# Side-chain swaps in a minibinder for a Bartonella beta helix protein

The target is the right handed beta helix domain-containing protein from Bartonella bovis.

Target sequence: MLIKPSYTNIYNGMTVLGGHVQVEGGSLEFKGKHGVYLSKSRVALKDVKMTYAGNDNDVDFIKVEGGTVMSEGIQINGNSYGQGVKVNGGYVVLIRPSLNKVRTGVTIQNAEVTMISSSINFTGGYGVNLNVGKAILNKVEITHTGNNSADLIKARGKGSKLVF

Starting binder sequence: SVLSDKQIKDKLQEAKILKKAAKNFYKSEGDKGTKALYKEAKKQYKIAKKILKDPDAREAYSKYLAKTGSSFRAFVKALMAQ

The two are predicted to dock like this:
């Protein structure tokens, strides 16, 4: 378990492959491709702050390629860049997340995501983008602040379910 | 400080949703960690229901939260200790 880690001006944040990791408190400032990347892993994040210090639209704060994220109180500051959470296979629970000025909020592919008491501020095309899977959204506030046409919530793909 | 009715109802709704998510996760993965997570989620849901009906239990629950930090740590411990 990592307690209040502080990482500034690093390229990629954390990569977890086939493991279990817990992080409580602290901050992560990154300028590369991802804040937290996991594959076939279980990651717990409590009260972690993440900030993107680069200028690339194609970055992910939390990227899941199979596995599980359980989180409470994460704070993501995108500076109008990147994707808050991208899940391709797996299960994600976000309790009281704050996604501030991300390009895209949450993208779900072949996965199940639960969001409770959430705030999403996004500047690009989608707040929540469900492409096959399930999204359970309870008390989720989604705000668009870009100058473009946008979908707060988009759902597609056979068998996809949105639950409020 | 004692939790209000609104705060207890909010915790009950949160616990209900987390129980549902944990059930789905257990059905998909089926291992010791996901089973323990589902058991913990059911326990937290039962606690939340009891507290709504019994004002005296709210004081005990408030002391429990002050001592343990949060139900979230209990969920993580269950999922990852197995």
């Amino acid at each position: 378990m990592l307690i209040k880690p502080s990482y500034t001006n690093i390229y990629n944040g954390m990569t977890v492959l086939g493991g279990h990791v817990q992080v409580e408190g602290g901050s992560l400032e990154f300028k590369g491709k991802h804040g937290v990347y996991l594959s076939k892993s279980r990651v717990a994040l409590k009260d972690v702050k993440m900030t993107y210090a680069g200028n690339d639209n194609d970055v992910d704060f939390i990227k899941v390629e199979g596995g599980t994220v359980m989180s409470e109180g994460i704070q993501i500051n995108g500076n109008s860049y990147g994707q808050g959470v991208k899940v391709n296979g797996g299960y994600v629970v976000l309790i009281r997340p704050s996604l501030n000025k991300v390009r895209t909020g949450v993208t779900i592919q072949n996965a199940e995501v639960t969001m409770i008491s959430s705030s999403i501020n996004f500047t690009g095309g989608y707040g929540v983008n469900l492409n096959v899977g399930k999204a359970i959204l309870n008390k989720v506030e989604i705000t668009h602040t870009g100058n473009n046409s946008a979908d707060l919530i988009k759902a597609r793909g056979k068998g996809s379910k949105l639950v409020f | 400080s004692v939790l209000s009715d609104k705060q207890i109802k909010d915790k009950l709704q949160e616990a209900k949703i987390l129980k549902k998510a944990a059930k789905n996760f257990y059905k998909s993965e089926g291992d010791k960690g996901t089973k323990a997570l589902y058991k913990e989620a059911k326990k937290q849901y039962k606690i939340a229901k009891k507290i709504l009906k019994d004002p005296d239990a709210r004081e005990a629950y408030s002391k429990y939260l002050a001592k343990t930090g949060s139900s979230f740590r209990a969920f993580v411990k269950a999922l990852m200790a197995q």

All structures and outcomes here are computed from models of the binding interface, not measured.

## 1. E14M

The binder's Glu14, in helix 1, forms a salt bridge with target Arg96, rests on Ile116 and lies near the like-charged Glu72. In the model, the E14M variant seems to bind less strongly than the baseline, which is the starting design.

Met14 touches target Ile95 and Ile116, but this hydrophobic contact probably cannot repay the lost salt bridge.

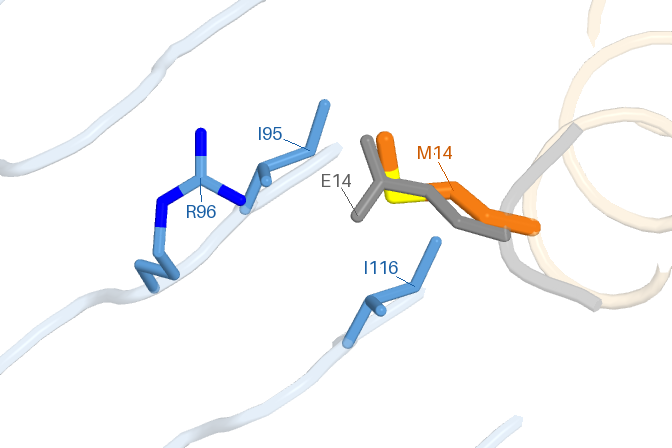
E14M beside target Ile95, Arg96 and Ile116, with the old side chain gray, the new one orange and target residues blue. Throughout, dashed lines are the polar contacts of just the one model drawn; a bond that most other predictions lack is treated as absent in the text.

## 2. E14F and F75Y

This candidate replaces Glu14 again, along with Phe75 in helix 4, which grazes target Met70. Its predicted affinity trails the baseline's by a wide margin.

The model cannot place this binder reliably. Losing the bridge to target Arg96 may contribute, but the swaps cannot be judged separately.

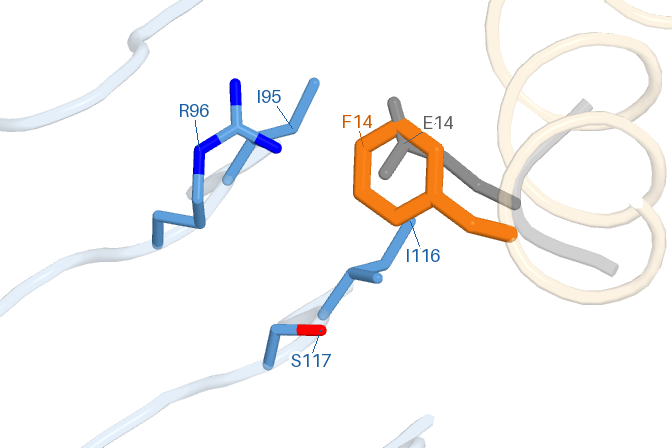
E14F with target Ile95, Arg96, Ile116 and Ser117.

## 3. S70R

Ser70, in a binder loop, only brushes target Lys46 and Glu72. The binder with S70R is expected to bind far less avidly than the baseline.

No dependable pose emerges. Arginine may be too bulky for this spot, or may be repelled by target Lys46.

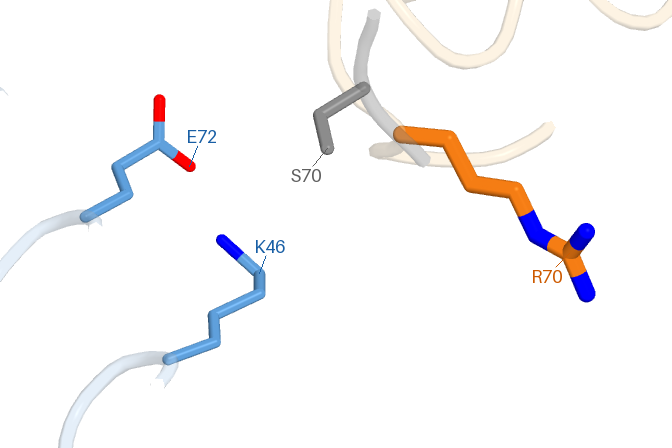
S70R laid onto the earlier design's pose, with target Lys46 and Glu72.

## 4. R73H and M80V

In helix 4, Arg73 pairs with target Glu24, while Met80 lies across target Gln22, Arg42, Val43 and Ala44. For R73H with M80V, the computed call is binding much weaker than the baseline's.

His73 hydrogen-bonds to target Glu24 and leans on Lys46, whereas Val80 makes no lasting contact. Valine is probably too short to reach the target's strands, though either swap could contribute.

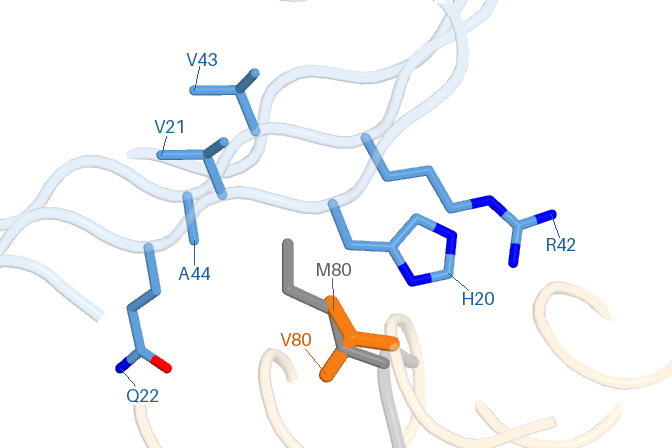
M80V with target His20, Val21, Gln22, Arg42, Val43 and Ala44.

## 5. S28K

Ser28, in helix 1, touches target Tyr91 and hydrogen-bonds to it. For predicted binding, S28K is about neutral, and the baseline stays.

Lys28 keeps the packing without the hydrogen bond, and binder Met80 gains contact with target His20. The bond appears dispensable, or its loss is offset.

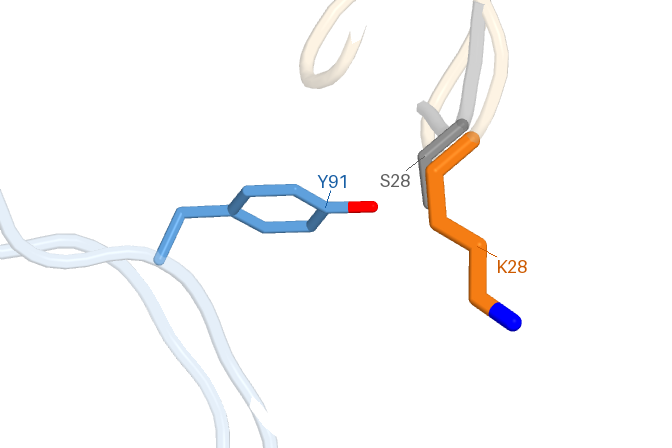
S28K with target Tyr91.

## 6. L37F and F72V

Leu37, in helix 2, rests on target Met70, and Phe72, in helix 4, covers target Lys46, Met70, Ser71 and Glu72. Should both swaps be made, recognition of the target is predicted to deteriorate sharply.

Phe37 scarcely reaches target Met70, and Val72 retains only target Glu72. Binder Phe75 and Val76 now meet Met70 as Leu79 leaves it. This rearrangement apparently cannot replace the original fit.

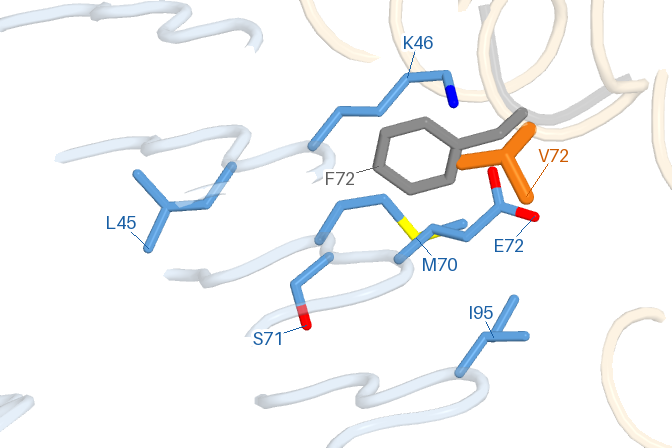
F72V with target Lys46, Met70, Ser71, Glu72 and their neighbors.

## 7. L79E

Leu79, in helix 4, sits against target Arg42 and Met70. The L79E variant seems, by prediction, to bind far less strongly than the baseline.

Its position on the target is uncertain. Although glutamate could in principle pair with Arg42, burying a charge beside Met70 is probably costly.

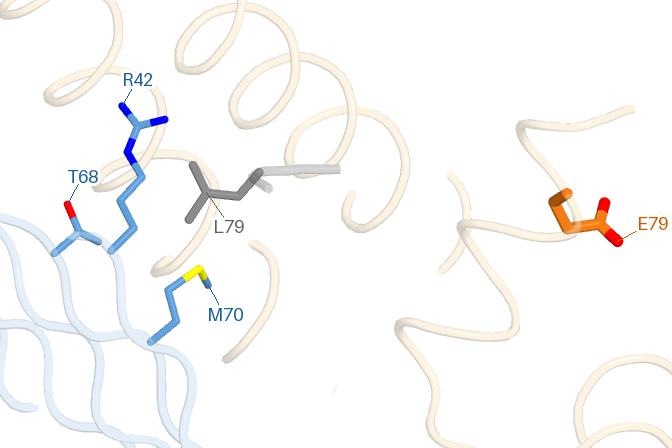
L79E laid onto the earlier design's pose, with target Arg42, Thr68 and Met70.

## 8. A21Q

Ala21, in helix 1, lies just within reach of target Glu112 and Thr114. The computed affinity with A21Q falls far below the baseline's.

Gln21 hydrogen-bonds to both and packs against target Val93 and Thr114. However, binder Asn24 loses target Glu112, and binder Met80 loses target Gln22. The larger side chain may buy its own contacts by disturbing the wider fit.

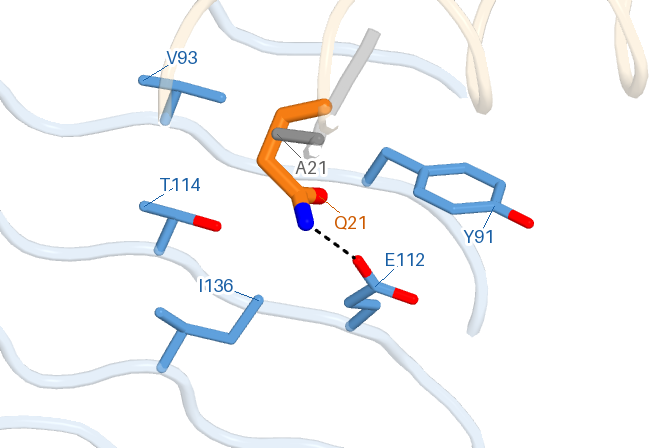
A21Q with target Tyr91, Val93, Glu112, Thr114 and Ile136.

## 9. F25I

Phe25, in helix 1, contacts target Thr68 and Tyr91. The binder with F25I is expected to bind more avidly than the baseline, so the swap is carried forward into a new baseline.

Ile25 keeps target Tyr91. Binder Glu29 gains a salt bridge to target Arg42 and a hydrogen bond to Thr68, while binder Met80 picks up target His20. Removing the ring plausibly gives Glu29 room to approach.

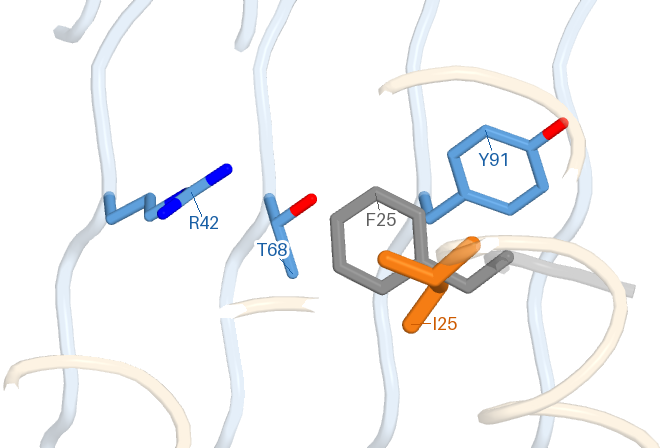
F25I with target Arg42, Thr68 and Tyr91.

## 10. I17L and L37I

Ile17, in helix 1, meets target Ile116 and Asn138, and binder Leu37 meets target Met70. For this pair of swaps, the prediction is greatly weakened binding relative to the F25I baseline.

Leu17 keeps the same partners, but Ile37 hardly reaches Met70. Binder Met80 also loses target Arg42. Since both swaps preserve size and hydrophobicity, side-chain branching probably matters.

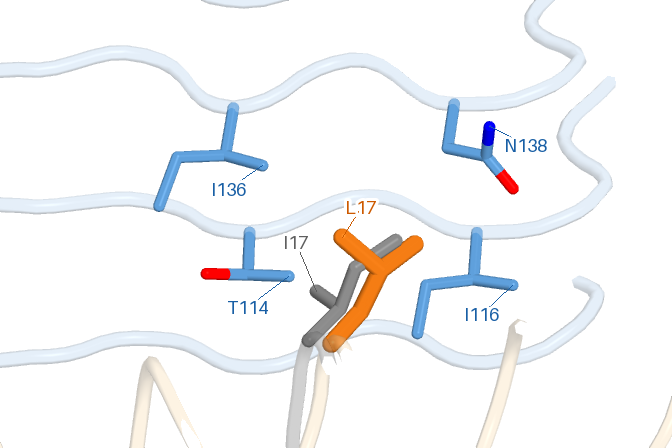
I17L with target Thr114, Ile116, Ile136 and Asn138.

## 11. E14N and L18R

In helix 1, Glu14 bridges to target Arg96, and Leu18 nestles against target Ile95 and Ile116. For modelled binding, E14N with L18R is very harmful.

The model finds no convincing arrangement. Plausibly, the pair removes a favorable charge while pushing a positive one into a hydrophobic patch.

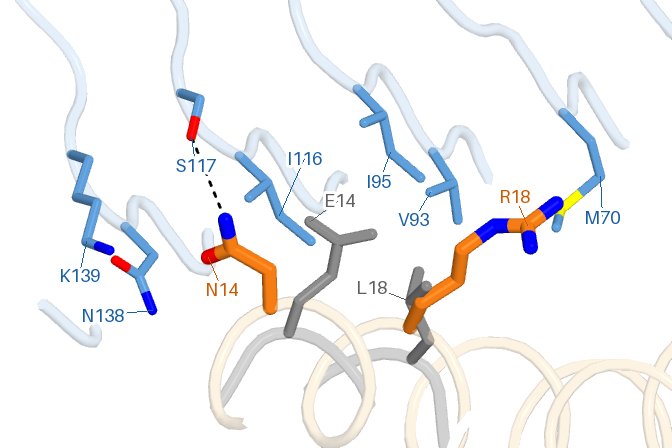
L18R and E14N with target residues including Val93, Ile95, Ile116 and Asn138.

## 12. D10Y and F72R

Asp10, in helix 1, forms a salt bridge with target Lys139, while binder Phe72 covers the patch around target Met70. Should both be swapped, recognition is expected to deteriorate severely.

Tyr10 touches Lys139 without pairing charges. Arg72 lies against target Glu72 and Ile95, near the positive Arg96. The lost bridge, lost aromatic packing and new repulsion could all contribute.

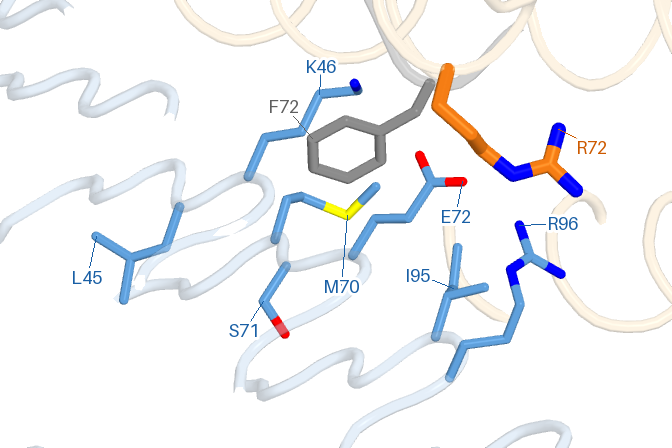
F72R with target residues including Lys46, Met70, Glu72, Ile95 and Arg96.

## 13. L37H and F72G

The binder's Leu37 and Phe72 both press on target Met70. In the model, the variant with L37H and F72G seems to bind much less strongly than the baseline.

His37 still contacts Met70, but Gly72 merely skims target Glu72. Glycine offers no side chain and can loosen a helix, making it a likely cause, though its effect is not isolated.

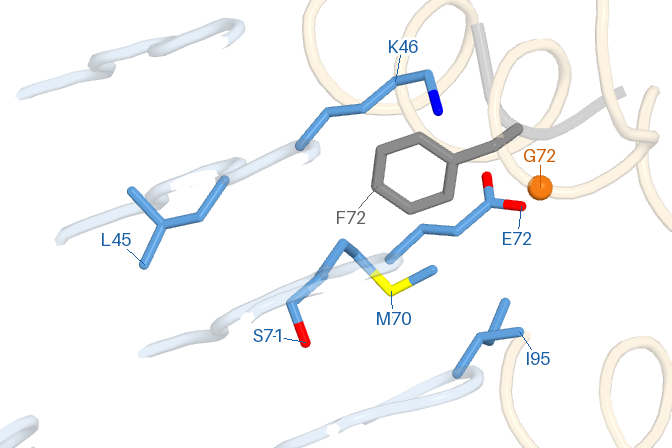
F72G with target Leu45, Lys46, Met70, Ser71, Glu72 and Ile95.

## 14. F75W and M80E

Binder Phe75 lightly touches target Met70, and binder Met80 spans target His20, Gln22, Arg42, Val43 and Ala44. The predicted affinity with F75W and M80E lags far behind the baseline's.

Neither new residue holds a stable contact, and binder Leu37 and Leu79 both lose Met70. Added bulk and charge may together dislodge this part of the binder.

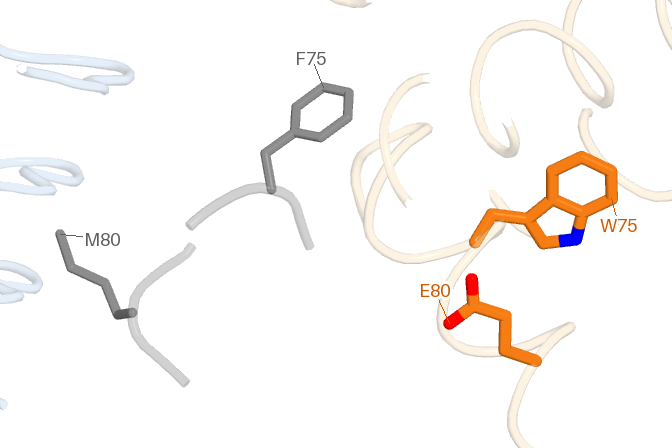
M80E and F75W, with the old binder laid onto the new pose and no target residue close enough to draw.

## 15. M80F

This candidate changes only Met80, which lies over the target strands bearing Gln22 and Ala44. The binder with M80F is predicted to bind about as avidly as the baseline, so methionine stays.

Phe80 contacts target His20, Val21, Gln22, Arg42 and Ala44, although binder Leu79 loses target Met70. Unlike valine or glutamate, another large hydrophobic residue appears able to cover this surface.

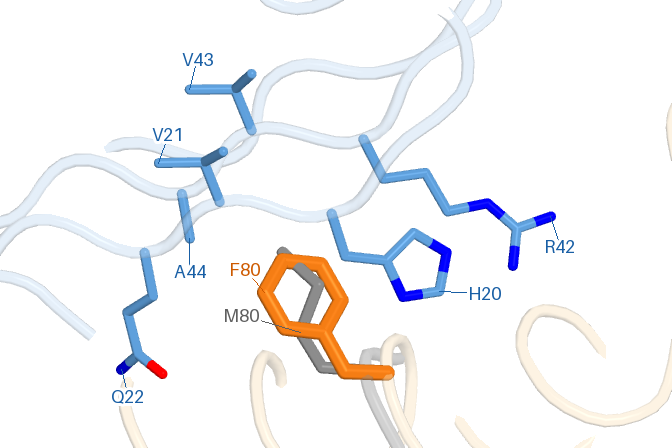
M80F with target His20, Val21, Gln22, Arg42, Val43 and Ala44.

## 16. I51A and R73P

Ile51, in helix 2, has no persistent target contact, while binder Arg73 bridges to target Glu24. For I51A with R73P, the computed call is improved binding over the baseline, and both swaps are kept.

Ala51 likewise makes no lasting contact, Pro73 grazes target Lys46, and binder Ser70 gains a hydrogen bond to target Glu72. Proline near the start of helix 4 may steady the adjoining loop, but the contacts do not establish which swap helps.

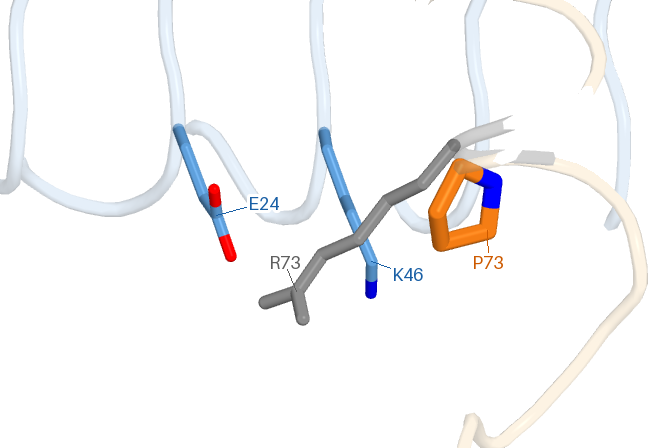
R73P with target Glu24 and Lys46.

## What this target wants from a binder

The best design carries F25I, I51A and R73P, and its predicted binding is far better than the start's.

Final sequence: SVLSDKQIKDKLQEAKILKKAAKNIYKSEGDKGTKALYKEAKKQYKIAKKALKDPDAREAYSKYLAKTGSSFPAFVKALMAQ

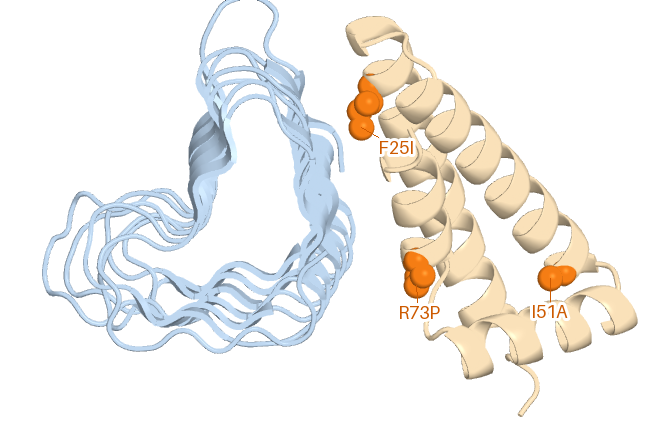
The final complex, with the target pale blue, the binder pale orange and side chains that differ from the start as orange spheres.

The predictions favor close hydrophobic packing across the target's strands. Binder Ile17 and Leu18 cover the area around target Ile116, while binder Leu37, Phe72 and Leu79 surround target Met70. Of these binder positions, only 79 is tested alone. Position 80 suits a large hydrophobic side chain, either methionine or phenylalanine.

Around this packing, the models favor acidic binder residues facing basic target ones: Asp10 with Lys139, Glu14 with Arg96, and Glu29 and Asp31 with Arg42. They prefer small residues at binder positions 21 and 70, and isoleucine over phenylalanine at 25. Position 28 tolerates lysine, and the salt bridge at 73 is dispensable when Pro73 accompanies Ala51.

The predictions argue against removing the binder's charge at 14, putting charges into its hydrophobic contacts, shrinking positions 72 or 80, and adding bulk where a small residue already fits.